# Nanobody variants against very short patch repair endonuclease

The target is the very short patch repair endonuclease of Candidatus Peregrinibacteria.

Target sequence: MADIFSKRRRSEIMSNIKGKLTGLEQIGWEILKEAGFTFRKHPKGIFGKPDAANKSKKIAVFFDSEFWHGYKWKIRKGNIKSNQVFWVAKIERNIARDKAVNVRLRSEGWTVIRLWEHQLAARKKIKTIKALKGKWKQIL

Starting nanobody, numbered sequentially along the chain: QLQLVESGGGLVQAGGSMRLSCAASGSVTLSIVGWHRQAPGKQRELVAAIYKSSTSNQDSVKGRFTISRDNTKNTVYLQMNSLKVEDTAVYYCARSGPPQLGRFYWGQGTQVTVSS

Co-folded model of the target and the binder:
């Protein structure tokens, strides 16, 4: 599997060791709680299977792996060094699916929030919470 | 430290079935987990991958192998049906590391031998 994260700085790597056994999903739940969101985890019956949602306020939240969902794909596509045919096809299909999910949910009145895994990192946590508090306020 | 332990390999006749397990010491719910294999004299190749509820398979095993996950046990499975002699390999489980670390964790591997 190509390793698109090889360029991470040493200090960033060390700060992430404390959360090493805490999954990205758990970090995402904590950030949503701290931003004041009310939500259900892994709700059923919502198109696109969001990681969190509030059905009454029609908010859908996705926690996106940068590799799986193609963060900065135009730049990073060429960096895949192994299993390239497999991964390029899969990631491009995932990008198209994400766009279709966003369009459909929004057309049905949902607010769609996608959080990249770098936005869930410890050094970005405060900024991410602040932005989500602003978004939550707009929805209420 | 995250550990991955593969199990379930062994000897099986062609046309048979086998299920491999990859037990993780930590949560794998938002990790990308892949099964890879290395046949004698060949390079290690990705066989199947899973992320959340989404899966993808290498063309050579499509329709025969199914990757799945049990989040309550932090375990990823590879169900292998209609096994062929060319599926003989050491099978390795691998996962992406914590966010932004850019690391992958590998198990020790489990041998699958398919006899004619």
């Amino acid at each position: 599997m190509a390793d698109i994260f090889s360029k991470r700085r040493r200090s960033e790597i060390m700060s992430n060791i404390k959360g090493k056994l805490t999954g990205l999903e758990q970090i995402g739940w904590e950030i949503l709680k701290e931003a004041g969101f009310t939500f259900r985890k892994h709700p059923k019956g919502i198109f696109g299977k969001p990681d969190a949602a509030n059905k009454s306020k029609k908010i859908a939240v996705f926690f996106d792996s940068e590799f799986w969902h193609g963060y900065k794909w135009k730049i990073r596509k060429g960096n895949i060094k192994s299993n390239q045919v497999f991964w390029v096809a899969k990631i491009e299909r995932n990008i198209a699916r994400d766009k279709a999910v966003n369009v459909r949910l929004r057309s049905e009145g949902w607010t769609v929030i996608r959080l990249w895994e770098h936005q869930l990192a410890a050094r970005k946590k405060i900024k991410t919470i602040k932005a989500l508090k602003g978004k939550w306020k707009q929805i209420l | 430290q995250l550990q991955l332990v593969e199990s379930g390999g062994g000897l099986v006749q062609a046309g048979g079935s086998m299920r491999l397990s990859c037990a993780a010491s930590g949560s794998v719910t938002l990790s990308i987990v892949g099964w890879h294999r290395q046949a004698p004299g060949k390079q290690r190749e990705l066989v199947a991958a899973i992320y959340k509820s989404s899966t993808s398979n290498q063309d050579s095993v499509k329709g025969r192998f199914t990757i799945s996950r049990d989040n309550t046990k932090n375990t990823v499975y590879l169900q292998m049906n209609s096994l062929k002699v060319e599926d003989t390999a050491v099978y390795y489980c691998a996962r992406s590391g914590p966010p932004q670390l850019g690391r992958f964790y590998w198990g020790q591997g489990t041998q699958v031998t398919v006899s004619s």

All structures and binding effects here, however plausible, are computed predictions rather than measurements.

## The CDR2 and CDR3 loops

Round 1 makes Y51L in CDR2. The binder's Tyr51 hydrogen-bonds to the backbone of target Phe63 and Ser65 and rests against Ser65, Trp68 and His69. The predicted outcome for engagement of the target is a loss relative to the starting design. The variant cannot be placed reliably on the target, perhaps because leucine lacks the broad, flat face of a ring.

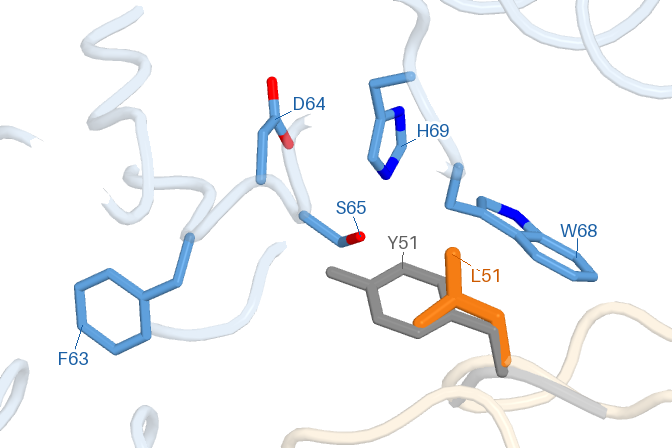
Y51L overlaid on the earlier pose, with the old side chain gray, the new one orange, and target residues including Phe63, Ser65, Trp68 and His69 blue. The close-ups each come from a single predicted structure, whose polar contacts are dashed; the text goes by what most predictions agree on, which may be fewer bonds.

Round 2 changes the same tyrosine by Y51F, removing only its hydroxyl. In the model, this variant performs better than the starting design and becomes the current lead. The pose shifts and both hydrogen bonds disappear, but Phe51 still lies against target Ser65, Trp68 and His69. The ring seems to be what matters, and the hydroxyl's bonds may not repay the cost of taking it out of water.

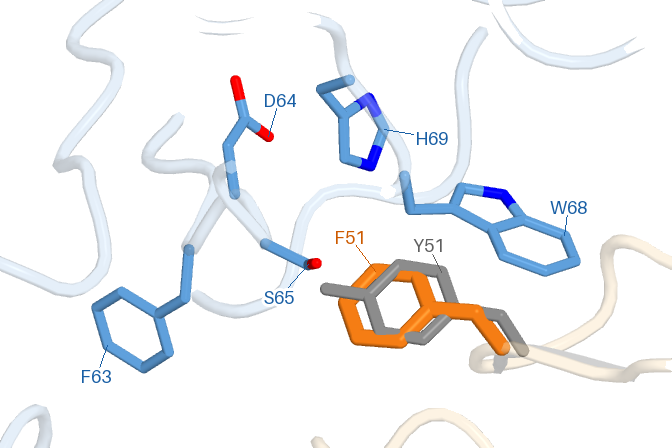
Y51F beside target Phe63, Ser65, Trp68 and His69.

Round 3 combines P99H and G102L in CDR3. Pro99 sits against target Glu117, while Gly102 has no lasting contact. The pair is predicted to hinder binding. In a shifted pose, His99 only grazes Glu117 and Leu102 finds no steady partner. Proline and glycine both influence loop shape, so either replacement could be responsible.

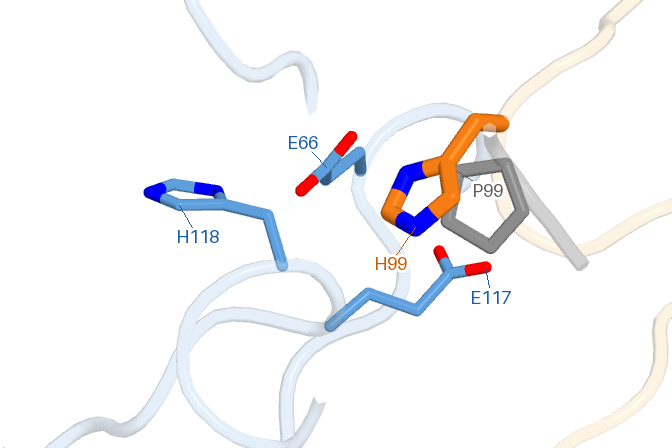
P99H near target Glu66, Glu117 and His118, with the old binder overlaid on the new pose.

Round 4 makes S54E in CDR2, where Ser54 leans on target Trp68 and hydrogen-bonds to it and to Lys90. With this mutation, the binder is expected to bind about as strongly, and the current lead keeps serine. As the pose adjusts, Glu54 retains the Trp68 contacts and trades the Lys90 bond for a salt bridge to target Arg97. The gain and loss may roughly cancel.

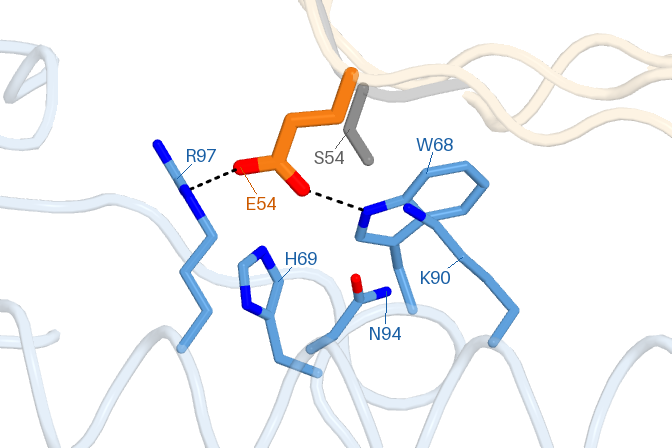
S54E among target Trp68, Lys90, Asn94 and Arg97.

Round 5 makes F104V in CDR3. Phe104 touches target Met1 in the starting design but has no stable partner in the current lead. The computed outcome for target engagement is a large loss. No dependable pose emerges, and direct contacts do not explain why. The ring may help support the binder's own loop.

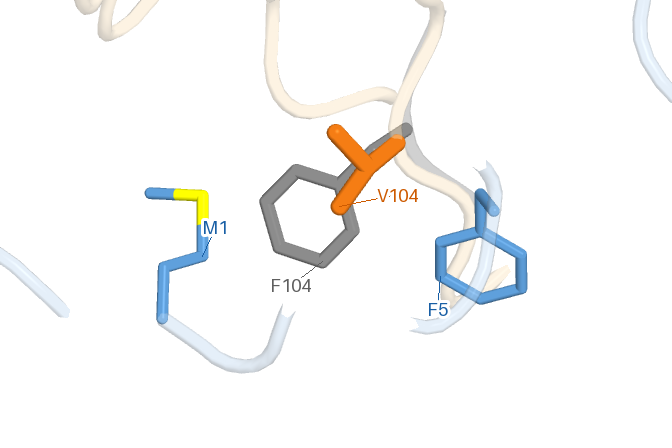
F104V overlaid on the earlier pose, with target Met1 and Phe5.

## The surface around target Phe67, Trp68 and Lys90

Round 6 pairs I32V in CDR1 with S54D. Ile32 contacts target Phe67 and Trp68, and Ser54 hydrogen-bonds to Trp68 and Lys90. This variant is predicted to perform far better than the current lead, and both mutations are carried forward.

Val32 keeps both aromatic partners, while Asp54 holds on to Trp68 and forms a salt bridge with Lys90. The shifted pose brings binder Pro99 against target Glu66, although binder Ala49 leaves Phe86 and the backbone of binder Thr55 loses its bond to Lys90. A short acid plausibly suits the lysine, and valine may ease the fit, but their contributions cannot be separated.

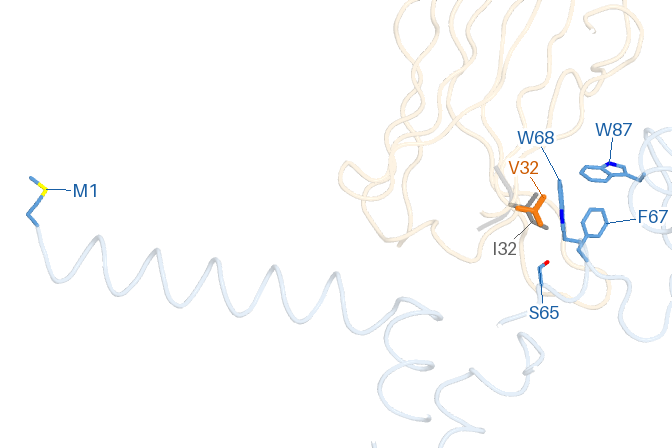
I32V beside target Ser65, Phe67, Trp68 and Trp87.

Round 7 makes D54Y, replacing the aspartate that links target Trp68 and Lys90. For this binder, the mutation is predicted to hinder binding greatly. Tyr54 lies against Trp68 and Arg97 and hydrogen-bonds to the arginine, while the pose moves and binder Ala49 parts from Trp68. The ring's contacts apparently cannot make up for the lost Lys90 salt bridge and Trp68 hydrogen bond.

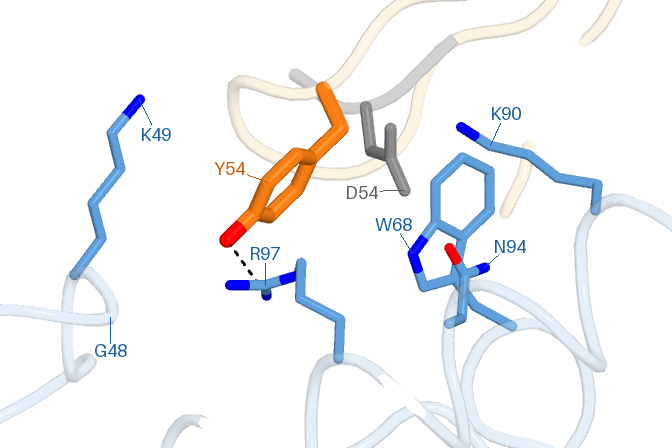
D54Y among target Lys49, Trp68, Lys90 and Arg97.

Round 8 combines K52L in CDR2 with F104Y. Lys52 forms a salt bridge with target Asp51 and a hydrogen bond to the Phe63 backbone, and Phe104 now brushes target Phe67 and Trp87. So mutated, the binder is expected to bind much less strongly. Its position on the target becomes uncertain. Leucine can make neither of the lysine's polar contacts, a plausible cause, although the added hydroxyl at position 104 may also matter.

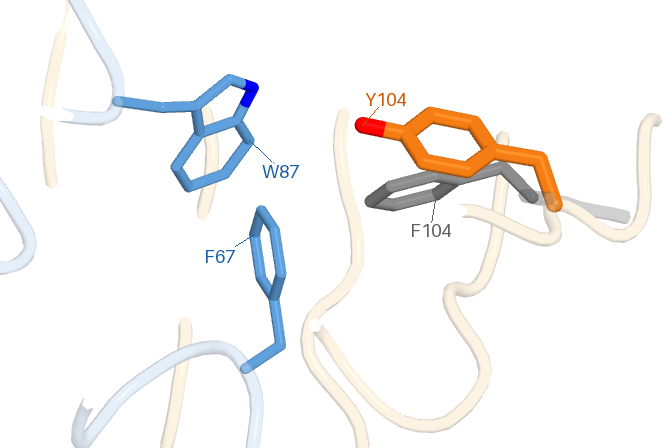
F104Y overlaid on the earlier pose, with target Phe67 and Trp87.

Round 9 makes D54R, reversing the charge of the residue paired with target Lys90. The modelled outcome is a large loss of engagement. There is no trustworthy pose from which to read contacts, but a long, positive side chain would probably be repelled by target Lys90 and Arg97.

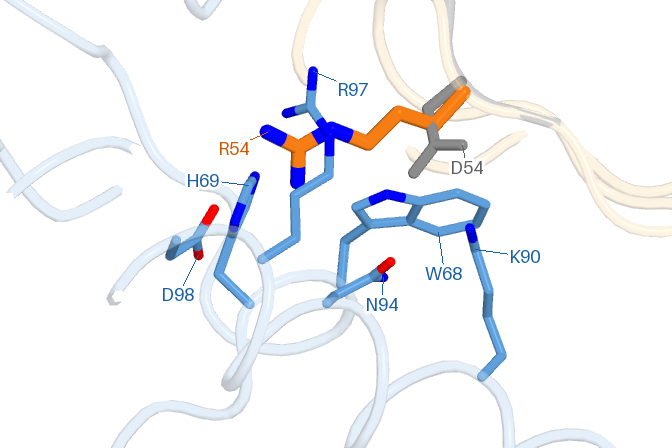
D54R overlaid on the earlier pose, near target Trp68, Lys90 and Arg97.

Round 10 joins V32W with N57I in CDR2. Val32 nestles against target Phe67 and Trp68, whereas Asn57 only skims Phe86. In the prediction, the variant performs worse than the current lead.

Trp32 keeps valine's partners and adds target Trp87, and Ile57 remains marginal. CDR1 settles differently: binder Ala24 meets target Leu21, and binder Gly26 and Val28 make backbone hydrogen bonds with Lys20. Meanwhile binder Thr29 and Leu30 lose target Glu25, and Leu30 also loses Leu24. The bulky tryptophan may displace the loop, though it is not tested alone.

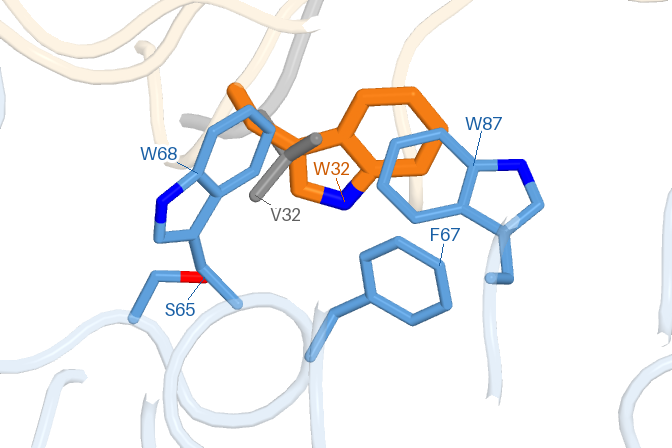
V32W near target Phe67, Trp68 and Trp87, with the old binder overlaid on the new pose.

Round 11 makes S56I in CDR2, where Ser56 lies against target Phe86 and Lys90. The mutation is computed to hinder binding. Ile56 keeps both partners and reaches Trp87, but the binder's framework residue Leu46 loses its packing against target Asn83. A larger, branched side chain may crowd this patch.

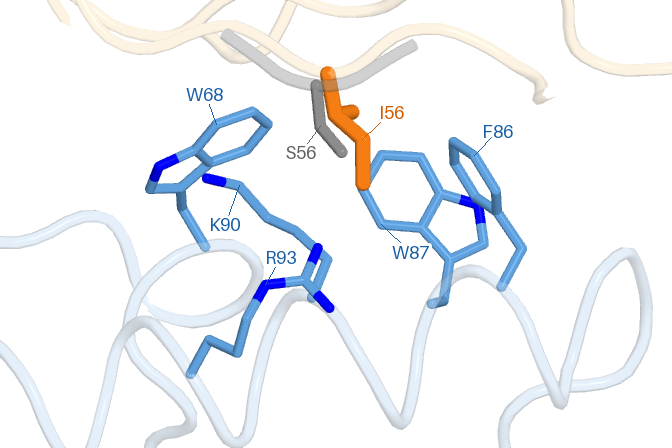
S56I beside target Phe86, Trp87 and Lys90.

Round 12 combines D54E and F104Y. Asp54 engages target Trp68 and Lys90, and Phe104 lightly touches Phe67 and Trp87. With both mutations, the binder is expected to hold the target far less strongly.

Glu54 preserves the aspartate's contacts and adds a salt bridge to Arg97, while Tyr104 has no consistent partner. In the altered pose, binder Leu46 loses packing against target Asn83 and Phe86, binder Ser56 moves from Phe86 to Trp87, and binder Gln58 hydrogen-bonds to Asn83. Either mutation could drive this rearrangement, which the extra salt bridge apparently fails to offset.

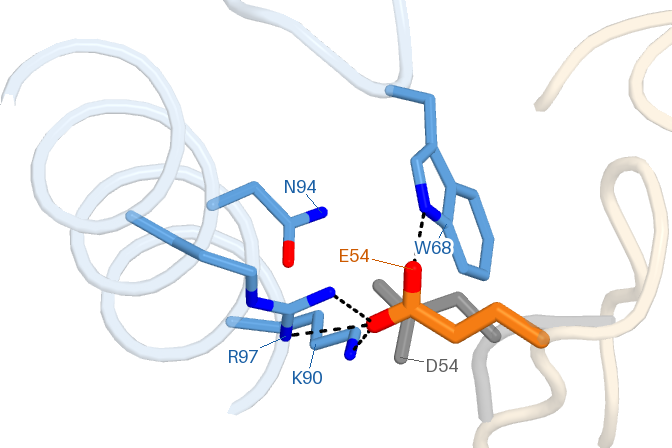
D54E among target Trp68, Lys90, Asn94 and Arg97.

Round 13 makes D54M, putting a flexible, uncharged side chain in place of the acid bonded to target Trp68 and Lys90. The predicted outcome for engagement is a large loss. Met54 merely rests against Trp68, and binder Ala49 loses that tryptophan as the pose shifts. Together with the tyrosine variant, this suggests that packing cannot replace the aspartate's polar bonds.

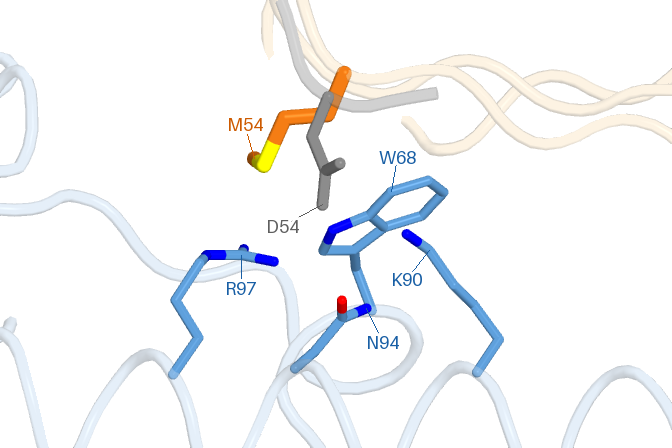
D54M beside target Trp68, Lys90, Asn94 and Arg97.

## The CDR1 contacts

Round 14 makes V32A, trimming the side chain that meets target Phe67 and Trp68. The variant is modelled to perform worse than the current lead. Ala32 makes only glancing contact with those rings and Ser65. The binder repositions, with its Ser31 hydrogen-bonding to target Glu117 and its Leu46 exchanging Asn83 and Phe86 for Phe67 and Trp87. Alanine appears too small to fill the space against the rings.

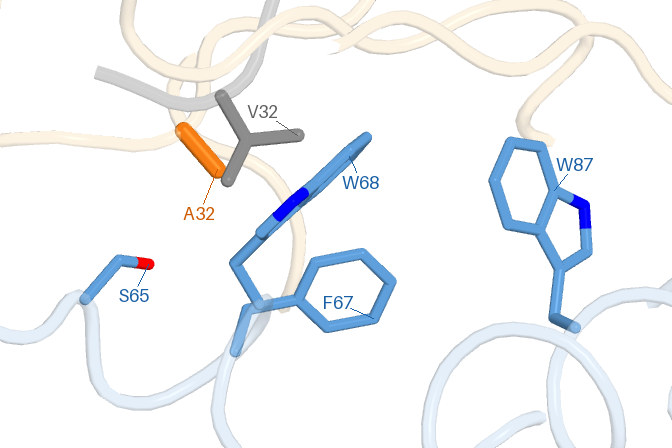
V32A beside target Ser65, Phe67, Trp68 and Trp87.

Round 15 makes L30R at a leucine tucked against target Leu24, Glu25 and Phe63. This mutation is predicted to hinder binding severely. Arg30 abandons all three for target Gly23 and Ile27 and forms no salt bridge with Glu25. In the shifted pose, binder Thr29 also loses Glu25, while binder Ala49 gains Phe86. The site seems to prefer a compact hydrophobic group despite the nearby acid.

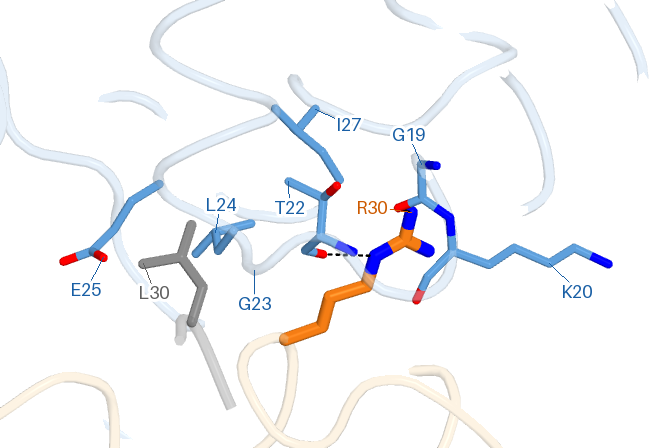
L30R near target Gly23, Leu24, Glu25 and Ile27.

## The loops facing target Lys49, Ser65 and Arg76

Round 16 makes S53D in CDR2, where Ser53 just reaches target Lys49. The binder is expected to bind about as strongly as before, so the mutation is not kept. Asp53 also only grazes the lysine, and binder Pro99 loses its contact with target Glu66. An opposite charge probably offers little when no salt bridge forms.

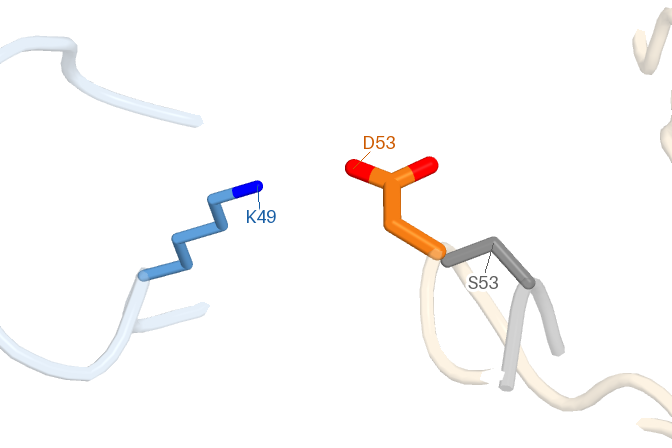
S53D beside target Lys49.

Round 17 makes F51V, replacing the ring that lies against target Ser65, Trp68 and His69. The computed outcome for engagement is a large loss. As with leucine here, no reliable pose results, which supports the inference that this surface prefers an aromatic ring to a smaller aliphatic group.

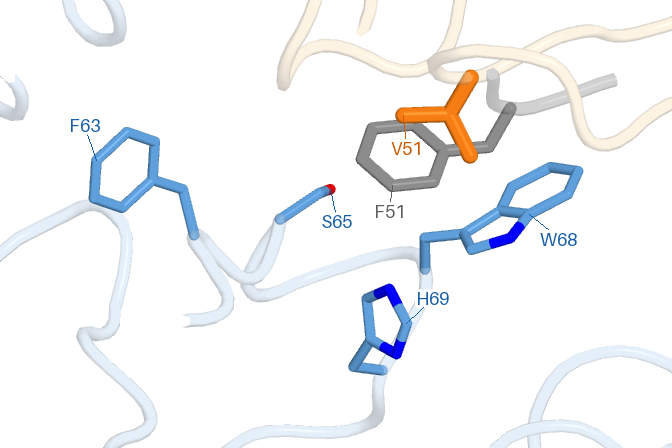
F51V overlaid on the earlier pose, with target Phe63, Ser65, Trp68 and His69.

Round 18 makes Q100S in CDR3, where Gln100 only brushes target Arg76. The variant is predicted to perform better than the current lead and takes its place.

In a shifted pose, Ser100 hydrogen-bonds to the backbone of target Glu66 and Phe67, and to Glu117 through both its side chain and its backbone. Binder Pro99 gives up Glu66, while neighboring Leu101 settles against target Glu66, Phe67 and Arg76. The shorter side chain likely lets the loop approach closely enough to form these contacts.

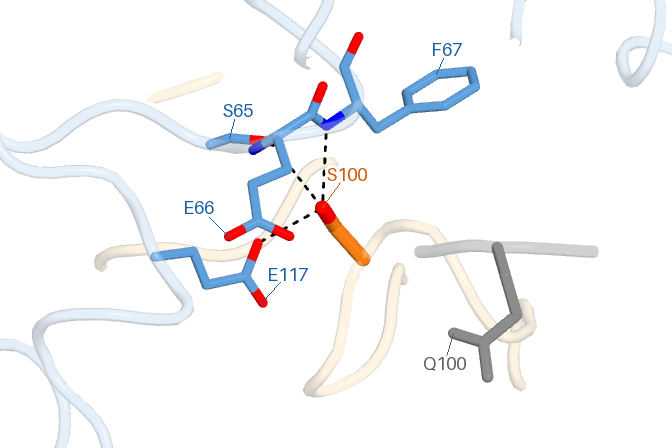
Q100S near target Ser65, Glu66, Phe67 and Glu117, with the old binder overlaid on the new pose.

## The whole interface

The best design overall carries I32V, Y51F, S54D and Q100S. Its interface is modelled with confidence, and it is predicted to bind far better than the starting nanobody.

Final sequence: QLQLVESGGGLVQAGGSMRLSCAASGSVTLSVVGWHRQAPGKQRELVAAIFKSDTSNQDSVKGRFTISRDNTKNTVYLQMNSLKVEDTAVYYCARSGPPSLGRFYWGQGTQVTVSS

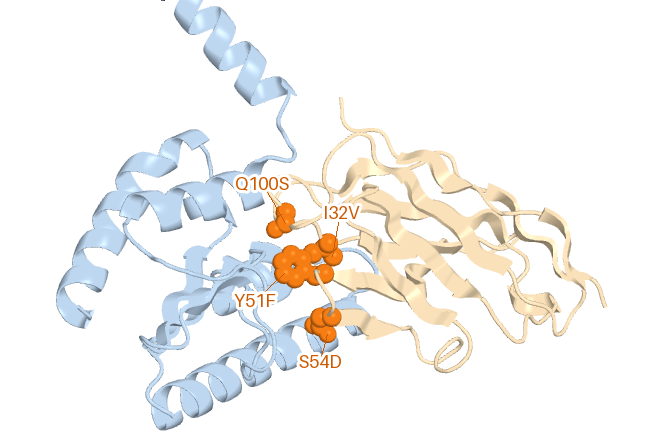
The final complex, with the target pale blue, the binder pale orange and the side chains that differ from the start as orange spheres.

The predictions favor a binder that fits closely around target Phe67 and Trp68. Binder position 51 does best with an aromatic ring, phenylalanine ahead of tyrosine, and position 32 with a medium-sized hydrophobic residue such as valine. Binder Leu30 extends the packing to target Leu24 and Phe63, while binder Leu46 and a small Ser56 cover the region around target Phe86.

Among polar contacts, the predictions favor aspartate at binder position 54, which in the final complex bonds to target Trp68, Lys90 and Arg97, and serine at position 100, which joins the target backbone and Glu117. They also support keeping binder Phe104, despite its sparse contacts, and Lys52 opposite target Asp51, although that lysine is never changed alone.

The changes to avoid, by these predictions, are leucine or valine at position 51, arginine at 30, alanine and probably tryptophan at 32, isoleucine at 56, valine at 104, and a positive or large uncharged side chain at 54. An added contact is no assurance of better predicted binding, especially when it displaces packing elsewhere.